User: A loop tyrosine sits in the binding site on this target, the molybdopterin synthase sulfur carrier subunit from Chloroflexota. How does a nanobody meet it?

Target: MGGIRVLDITVLYFAAYREQSGKTTEKFSLTEASILSDLIDTVLKSHPQIKCSKDRMVAAVNEEYQLHNYPLKNGDMVALIPPVSGGQINQE

Starting nanobody: EVQLVESGGGLVQAGGSLGLSCSASGLTISKNLMGWYRQAPGKQREFVARITVGDVTDYADTVKGRFTISRDNAKNTVYLQMNSLKPEDTAVYYCSSLTPRATEYWGQGTLVTVSS

Co-folded model of the target and the binder:
Amino acid sequence: MGGIRVLDITVLYFAAYREQSGKTTEKFSLTEASILSDLIDTVLKSHPQIKCSKDRMVAAVNEEYQLHNYPLKNGDMVALIPPVSGGQINQE
Amino acid sequence: EVQLVESGGGLVQAGGSLGLSCSASGLTISKNLMGWYRQAPGKQREFVARITVGDVTDYADTVKGRFTISRDNAKNTVYLQMNSLKPEDTAVYYCSSLTPRATEYWGQGTLVTVSS
């Protein structure tokens, strides 16, 4: 196919991630055949203040939790789900 | 109405074991991020364990290797097996659920006391 076809993905930031990214939503363009893991990489590179390692990032695609190998589709809405409020993960 | 009901708390000697259960109604545990948190007297609530899609688990460093989270989707129940218990594990243990829309649900808690 001629031209670069990209996936247009919308990320939804909640709670701590909204504060750390400074955004409530953000659009990303990824190459065709990208998976959720690729999006998470892009988000963490774009927002180094997000306090979550890639391996521990939990995400929902179109309101369903998915594994990191989930293939993305154009127009997907990806919610990044931080720890519950009042709970701390690995506060050392 | 969503309800999470913990059970299995009690008094146990250091080095002992205890199993906790969390029975859920009004939500499907396989579609949610289920977890266990604990709160010791005078301290903030802290993460213990979580389980999500595909039975992917994660643990706080302080319990890794001693505690195991699991679930039975047919019974809509989440478990926390606690082995090699220490006095510092004394806390109220709470079951939690986090929906894909970031809505939080909490149980009432069950007290675990580990005596030295």

Model: That is the target's Tyr65, numbering each chain sequentially rather than by an antibody scheme. The binder's Leu33, Val53 and Pro100 lie against it, while Leu98 and Thr99 make backbone hydrogen bonds to it. Every structure and binding outcome here is computed, not measured. Each round changes the parent, the best binder so far.

User: Would you expect V53G+G54D+T99S to destabilise the complex?

Model: Yes, the predicted loss is large, with no reliable pose. Glycine removes the CDR2 side chain that covered target Tyr65, Gln66 and Leu67. That may matter, but the three changes cannot be separated.

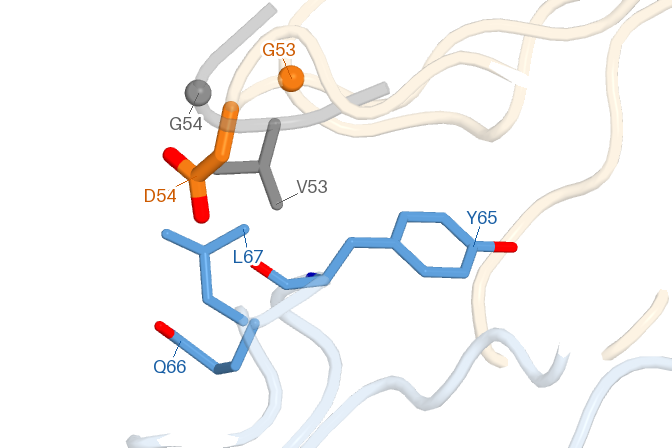
V53G and G54D near target Tyr65, Gln66 and Leu67, with old side chains gray, new ones orange and target residues blue. Each close-up shows one of several predicted models, with close polar atoms joined by dashes; some don't hold up in repeat predictions, and the text doesn't count them.

User: In what direction, if any, would L98I move binding?

Model: Upward in the prediction, and this becomes the parent. In CDR3, isoleucine keeps leucine's contacts with target Tyr65, Ile81 and Val84. Binder Asp58 and Tyr59 gain contacts with target Arg56, so the interface may settle slightly differently.

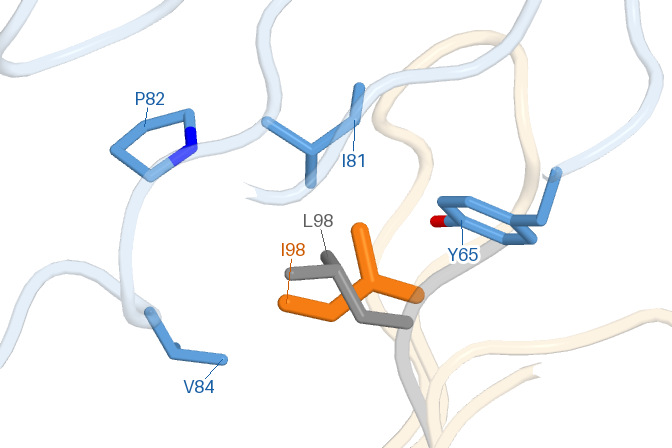
L98I beside target Tyr65, Ile81 and Val84.

User: Up, down or flat after R50H+V53G+Y59F?

Model: Far down, as modelled. In CDR2, His50 loses arginine's hydrogen bond to the target's Arg56 backbone, and Gly53 loses valine's packing. Phe59 keeps its backbone bond, making the other two likelier culprits.

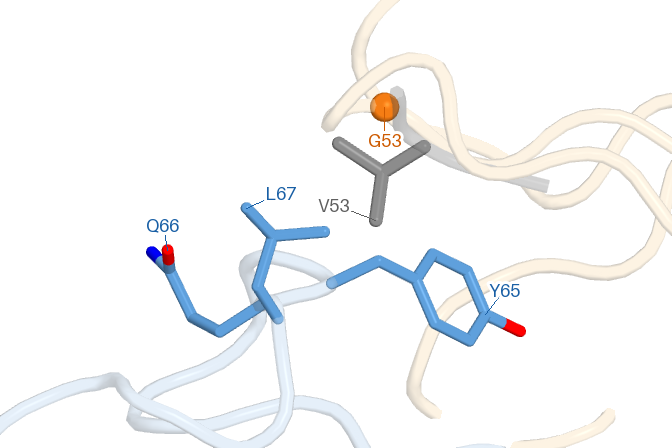
V53G beside target Tyr65, Gln66 and Leu67.

User: Would A102V destabilise the complex?

Model: Yes, it is likely destabilised. This CDR3 residue touches target Phe14 as either alanine or valine, and the contacts leave the decline unexplained.

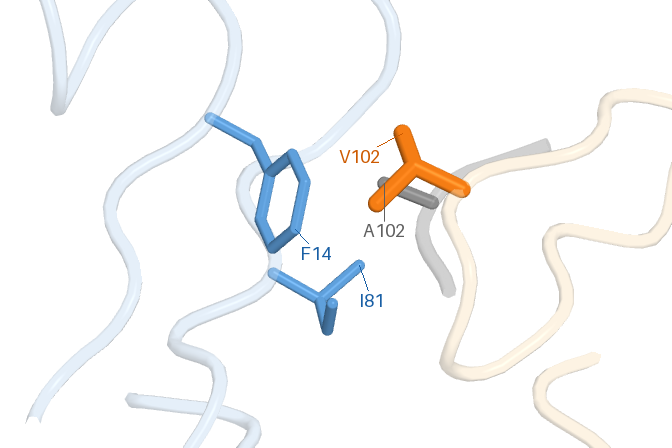
A102V near target Phe14 and Ile81.

User: Which way would V56S+D58G+P100I move binding?

Model: Sharply downward by prediction, with no dependable pose. Binder Val56 only grazed the target, but Asp58 formed a salt bridge with target Arg56, and Pro100 rested on target Glu63 and Tyr65. Losing either could be costly.

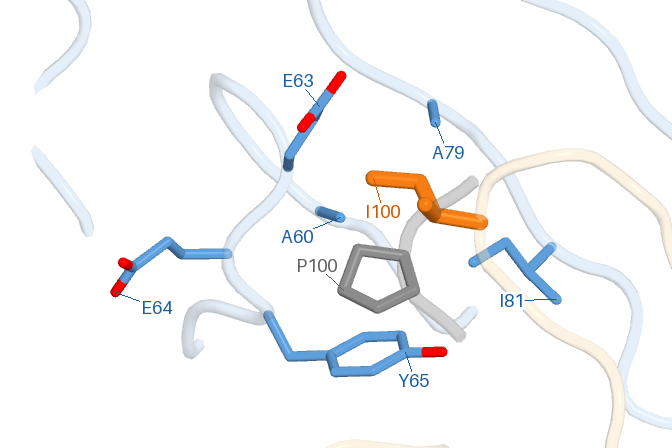
P100I near target Ala60, Glu63 and Tyr65.

User: Up, down or flat after V53A+D58W+P100Q?

Model: Steeply down in the model, which cannot place the binder confidently. The set shrinks one contact with target Tyr65, replaces the rigid proline beside it and removes the charge paired with target Arg56. No single cause is isolated.

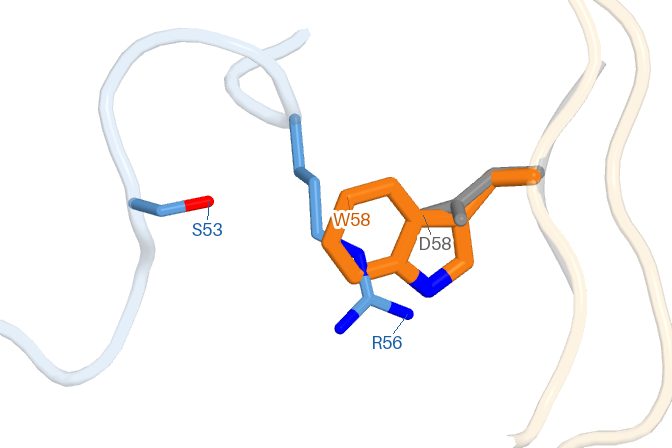
D58W, laid onto the parent's pose, near target Ser53 and Arg56.

User: Would you expect L33V+T99M+E104L to destabilise the complex?

Model: Yes, severely, and no convincing pose is predicted. Leu33 in CDR1 and Thr99 in CDR3 met target Tyr65, while Glu104 lay against target Val84. Both patches are altered together, so blame is unclear.

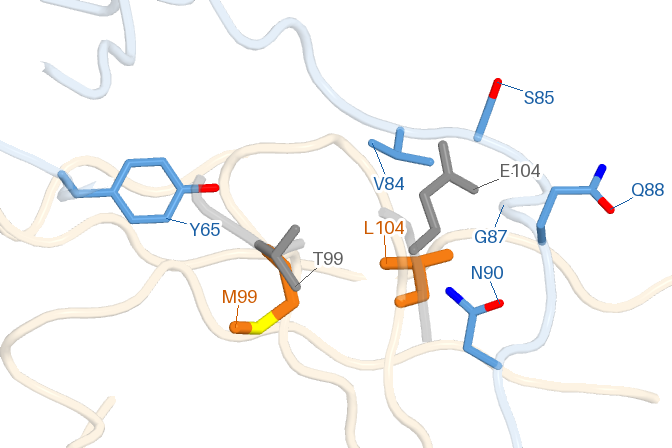
E104L and T99M near target Tyr65, Val84 and Ser85.

User: In what direction would R101K move binding?

Model: Predicted binding stays about level, and the parent stands. Lysine preserves this CDR3 residue's packing and salt bridge with target Glu63, suggesting that either long, positive side chain serves.

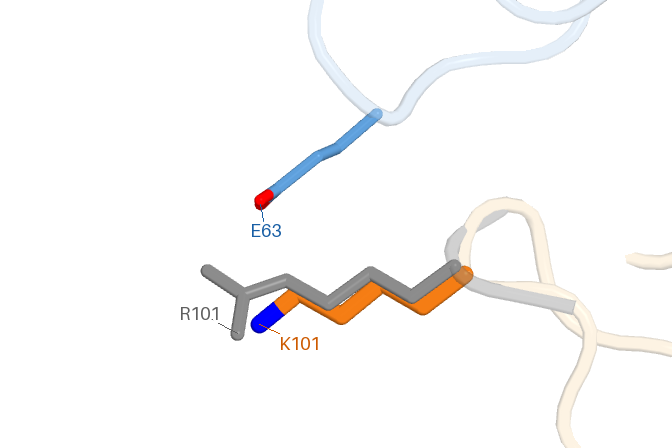
R101K beside target Glu63.

User: Up, down or flat after T52I?

Model: Up, as computed, giving a new parent. Threonine in CDR2 only brushed target Val58 and Tyr65, whereas isoleucine rests on Val58. A nonpolar side chain probably suits that greasy surface better than a hydroxyl.

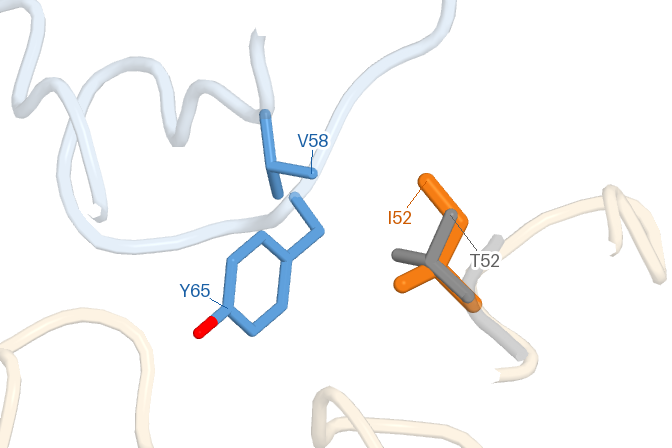
T52I beside target Val58 and Tyr65.

User: Would I52V+D58R+A102Y destabilise the complex?

Model: No, it is likely stabilised, and all three changes carry forward. The pose shifts, and binder residue 52 moves from target Val58 to Tyr65. Binder Arg58 pairs with target Asp55, though it sits near the like-charged target Arg56.

Where alanine touched only target Phe14, Tyr102 also reaches Ala15, Ile81 and Pro82, and hydrogen-bonds to the Pro83 backbone. That broad coverage plausibly helps, but the gain belongs to the set.

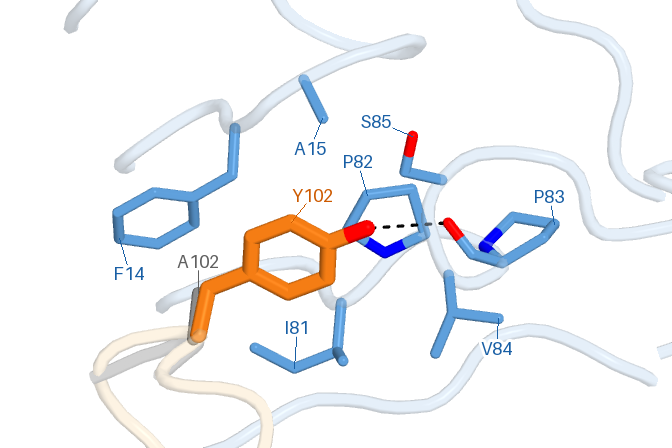
A102Y beside target Phe14, Ala15, Ile81, Pro82 and Pro83.

User: Which way would L33I+T99P+Y102E move binding?

Model: Far downward, according to the prediction. Binder Ile33 still touches target Tyr65, and Pro99 keeps the backbone bond to it. Of tyrosine's contacts, Glu102 retains only target Phe14. A charge probably suits this nonpolar patch poorly, though the other changes may contribute.

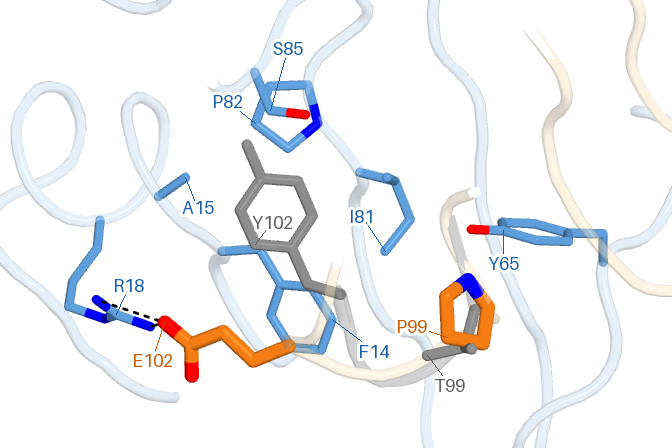
Y102E and T99P near target Phe14, Tyr65, Ile81 and Pro82.

User: Up, down or flat after G54D+Y59F+Y102F?

Model: Roughly flat in the model, so the parent stays. Binder Asp54 now leans on target Leu67, and Phe59 loses a faint touch with target Gln91. Phe102 keeps the ring's packing without the hydrogen bond to target Pro83, suggesting that the ring matters more than the hydroxyl.

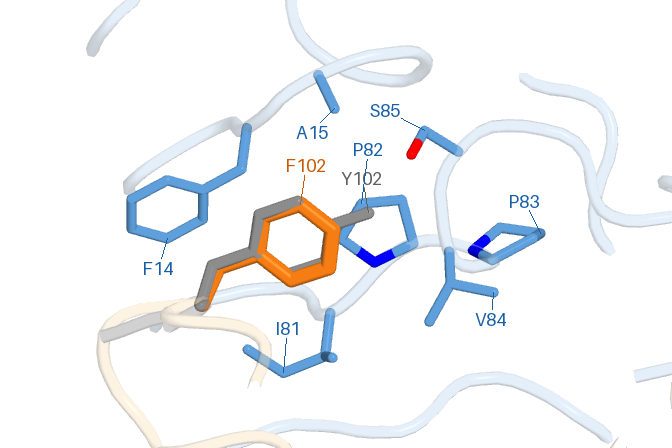
Y102F beside target Phe14, Ala15, Ile81, Pro82 and Pro83.

User: Would you expect P100L to destabilise the complex?

Model: Yes, the predicted drop is large, leaving no trustworthy pose. Proline nestled against target Ala60, Glu63 and Tyr65. Its compact ring may both fit there and hold CDR3 in shape, which could also help explain the sets containing P100I and P100Q.

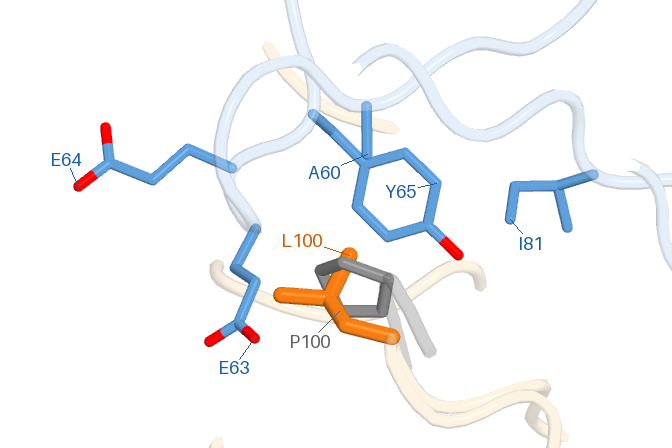
P100L near target Ala60, Glu63 and Tyr65.

User: In what direction would I98L move binding?

Model: Computed binding hardly moves, and the parent keeps isoleucine. Leucine retains the backbone bond to target Tyr65 and trades target Val84 for Ile81. Isoleucine's earlier advantage apparently depends on its surroundings.

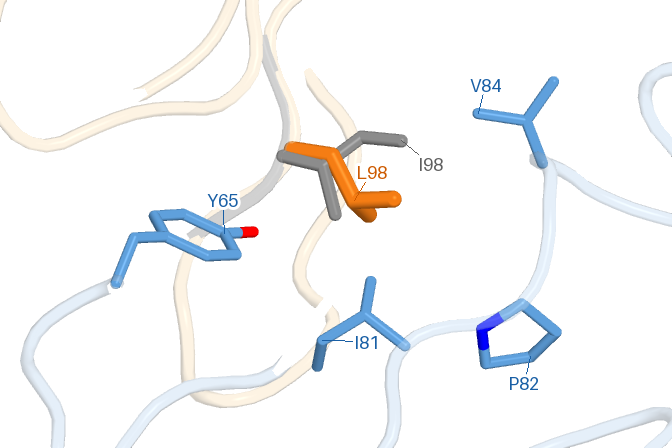
I98L beside target Tyr65, Ile81 and Val84.

User: Up, down or flat after L33Y?

Model: Down, by prediction. Tyrosine keeps the contact with target Tyr65, adds Val58 and hydrogen-bonds to Glu92. However, binder Val52 slips off Tyr65, so the larger ring may crowd its neighbours. More contacts need not mean a better fit.

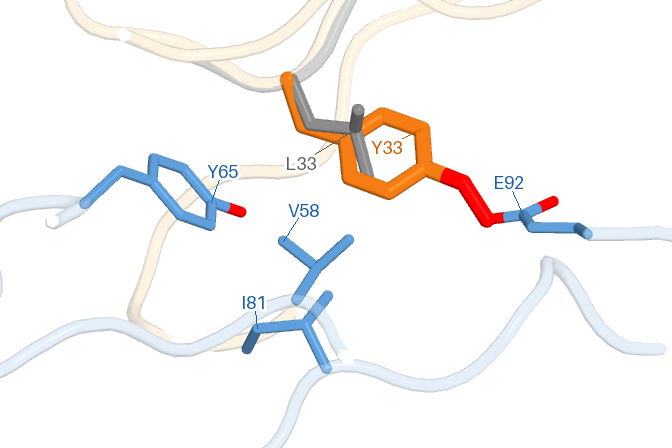
L33Y beside target Val58, Tyr65 and Glu92.

User: Would V56Y+R58K+T99W destabilise the complex?

Model: Yes, the model predicts a heavy loss and finds no firm pose. Binder Val56 only skimmed target Leu67, Arg58 paired with target Asp55, and Thr99 bonded to target Tyr65. Tryptophan may be too bulky there, but it is not tested alone.

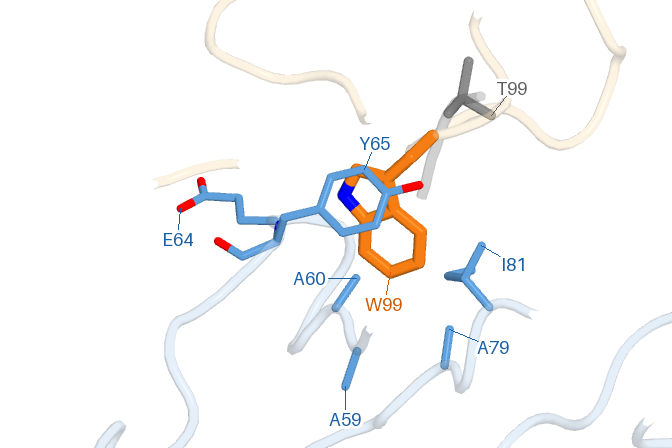
T99W, laid onto the parent's pose, near target Ala60, Glu64 and Tyr65.

User: Which design comes out best?

Model: The one carrying T52V+D58R+L98I+A102Y, predicted to bind far better than the start, with a confidently modelled interface.

Final nanobody: EVQLVESGGGLVQAGGSLGLSCSASGLTISKNLMGWYRQAPGKQREFVARIVVGDVTRYADTVKGRFTISRDNAKNTVYLQMNSLKPEDTAVYYCSSITPRYTEYWGQGTLVTVSS

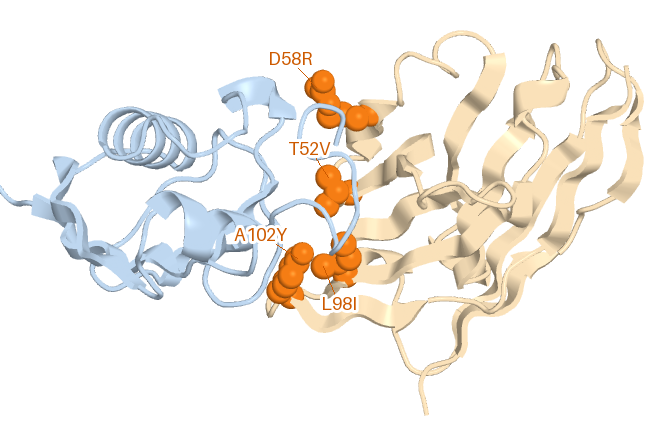
The whole final complex, with the target pale blue, the binder pale orange and side chains that differ from the start as orange spheres.

User: What does this target want from a binder?

Model: The predictions favor surrounding target Tyr65 with modest nonpolar side chains: the binder's Leu33, Val52, Val53 and especially Pro100, with backbone hydrogen bonds from positions 98 and 99. They favor isoleucine or leucine at 98 near target Ile81 and Val84, and an aromatic ring at 102 across target Phe14, Ala15, Ile81 and Pro82. Around that core, arginine or lysine at 101 pairs with target Glu63, Arg58 pairs with target Asp55, and Arg50 bonds to the target's Arg56 backbone.

The clearest things to avoid are leucine at 100, tyrosine at 33 and valine at 102. Shrinking Val53, replacing Thr99 or putting glutamate at 102 also accompanies large predicted losses, though always alongside other changes.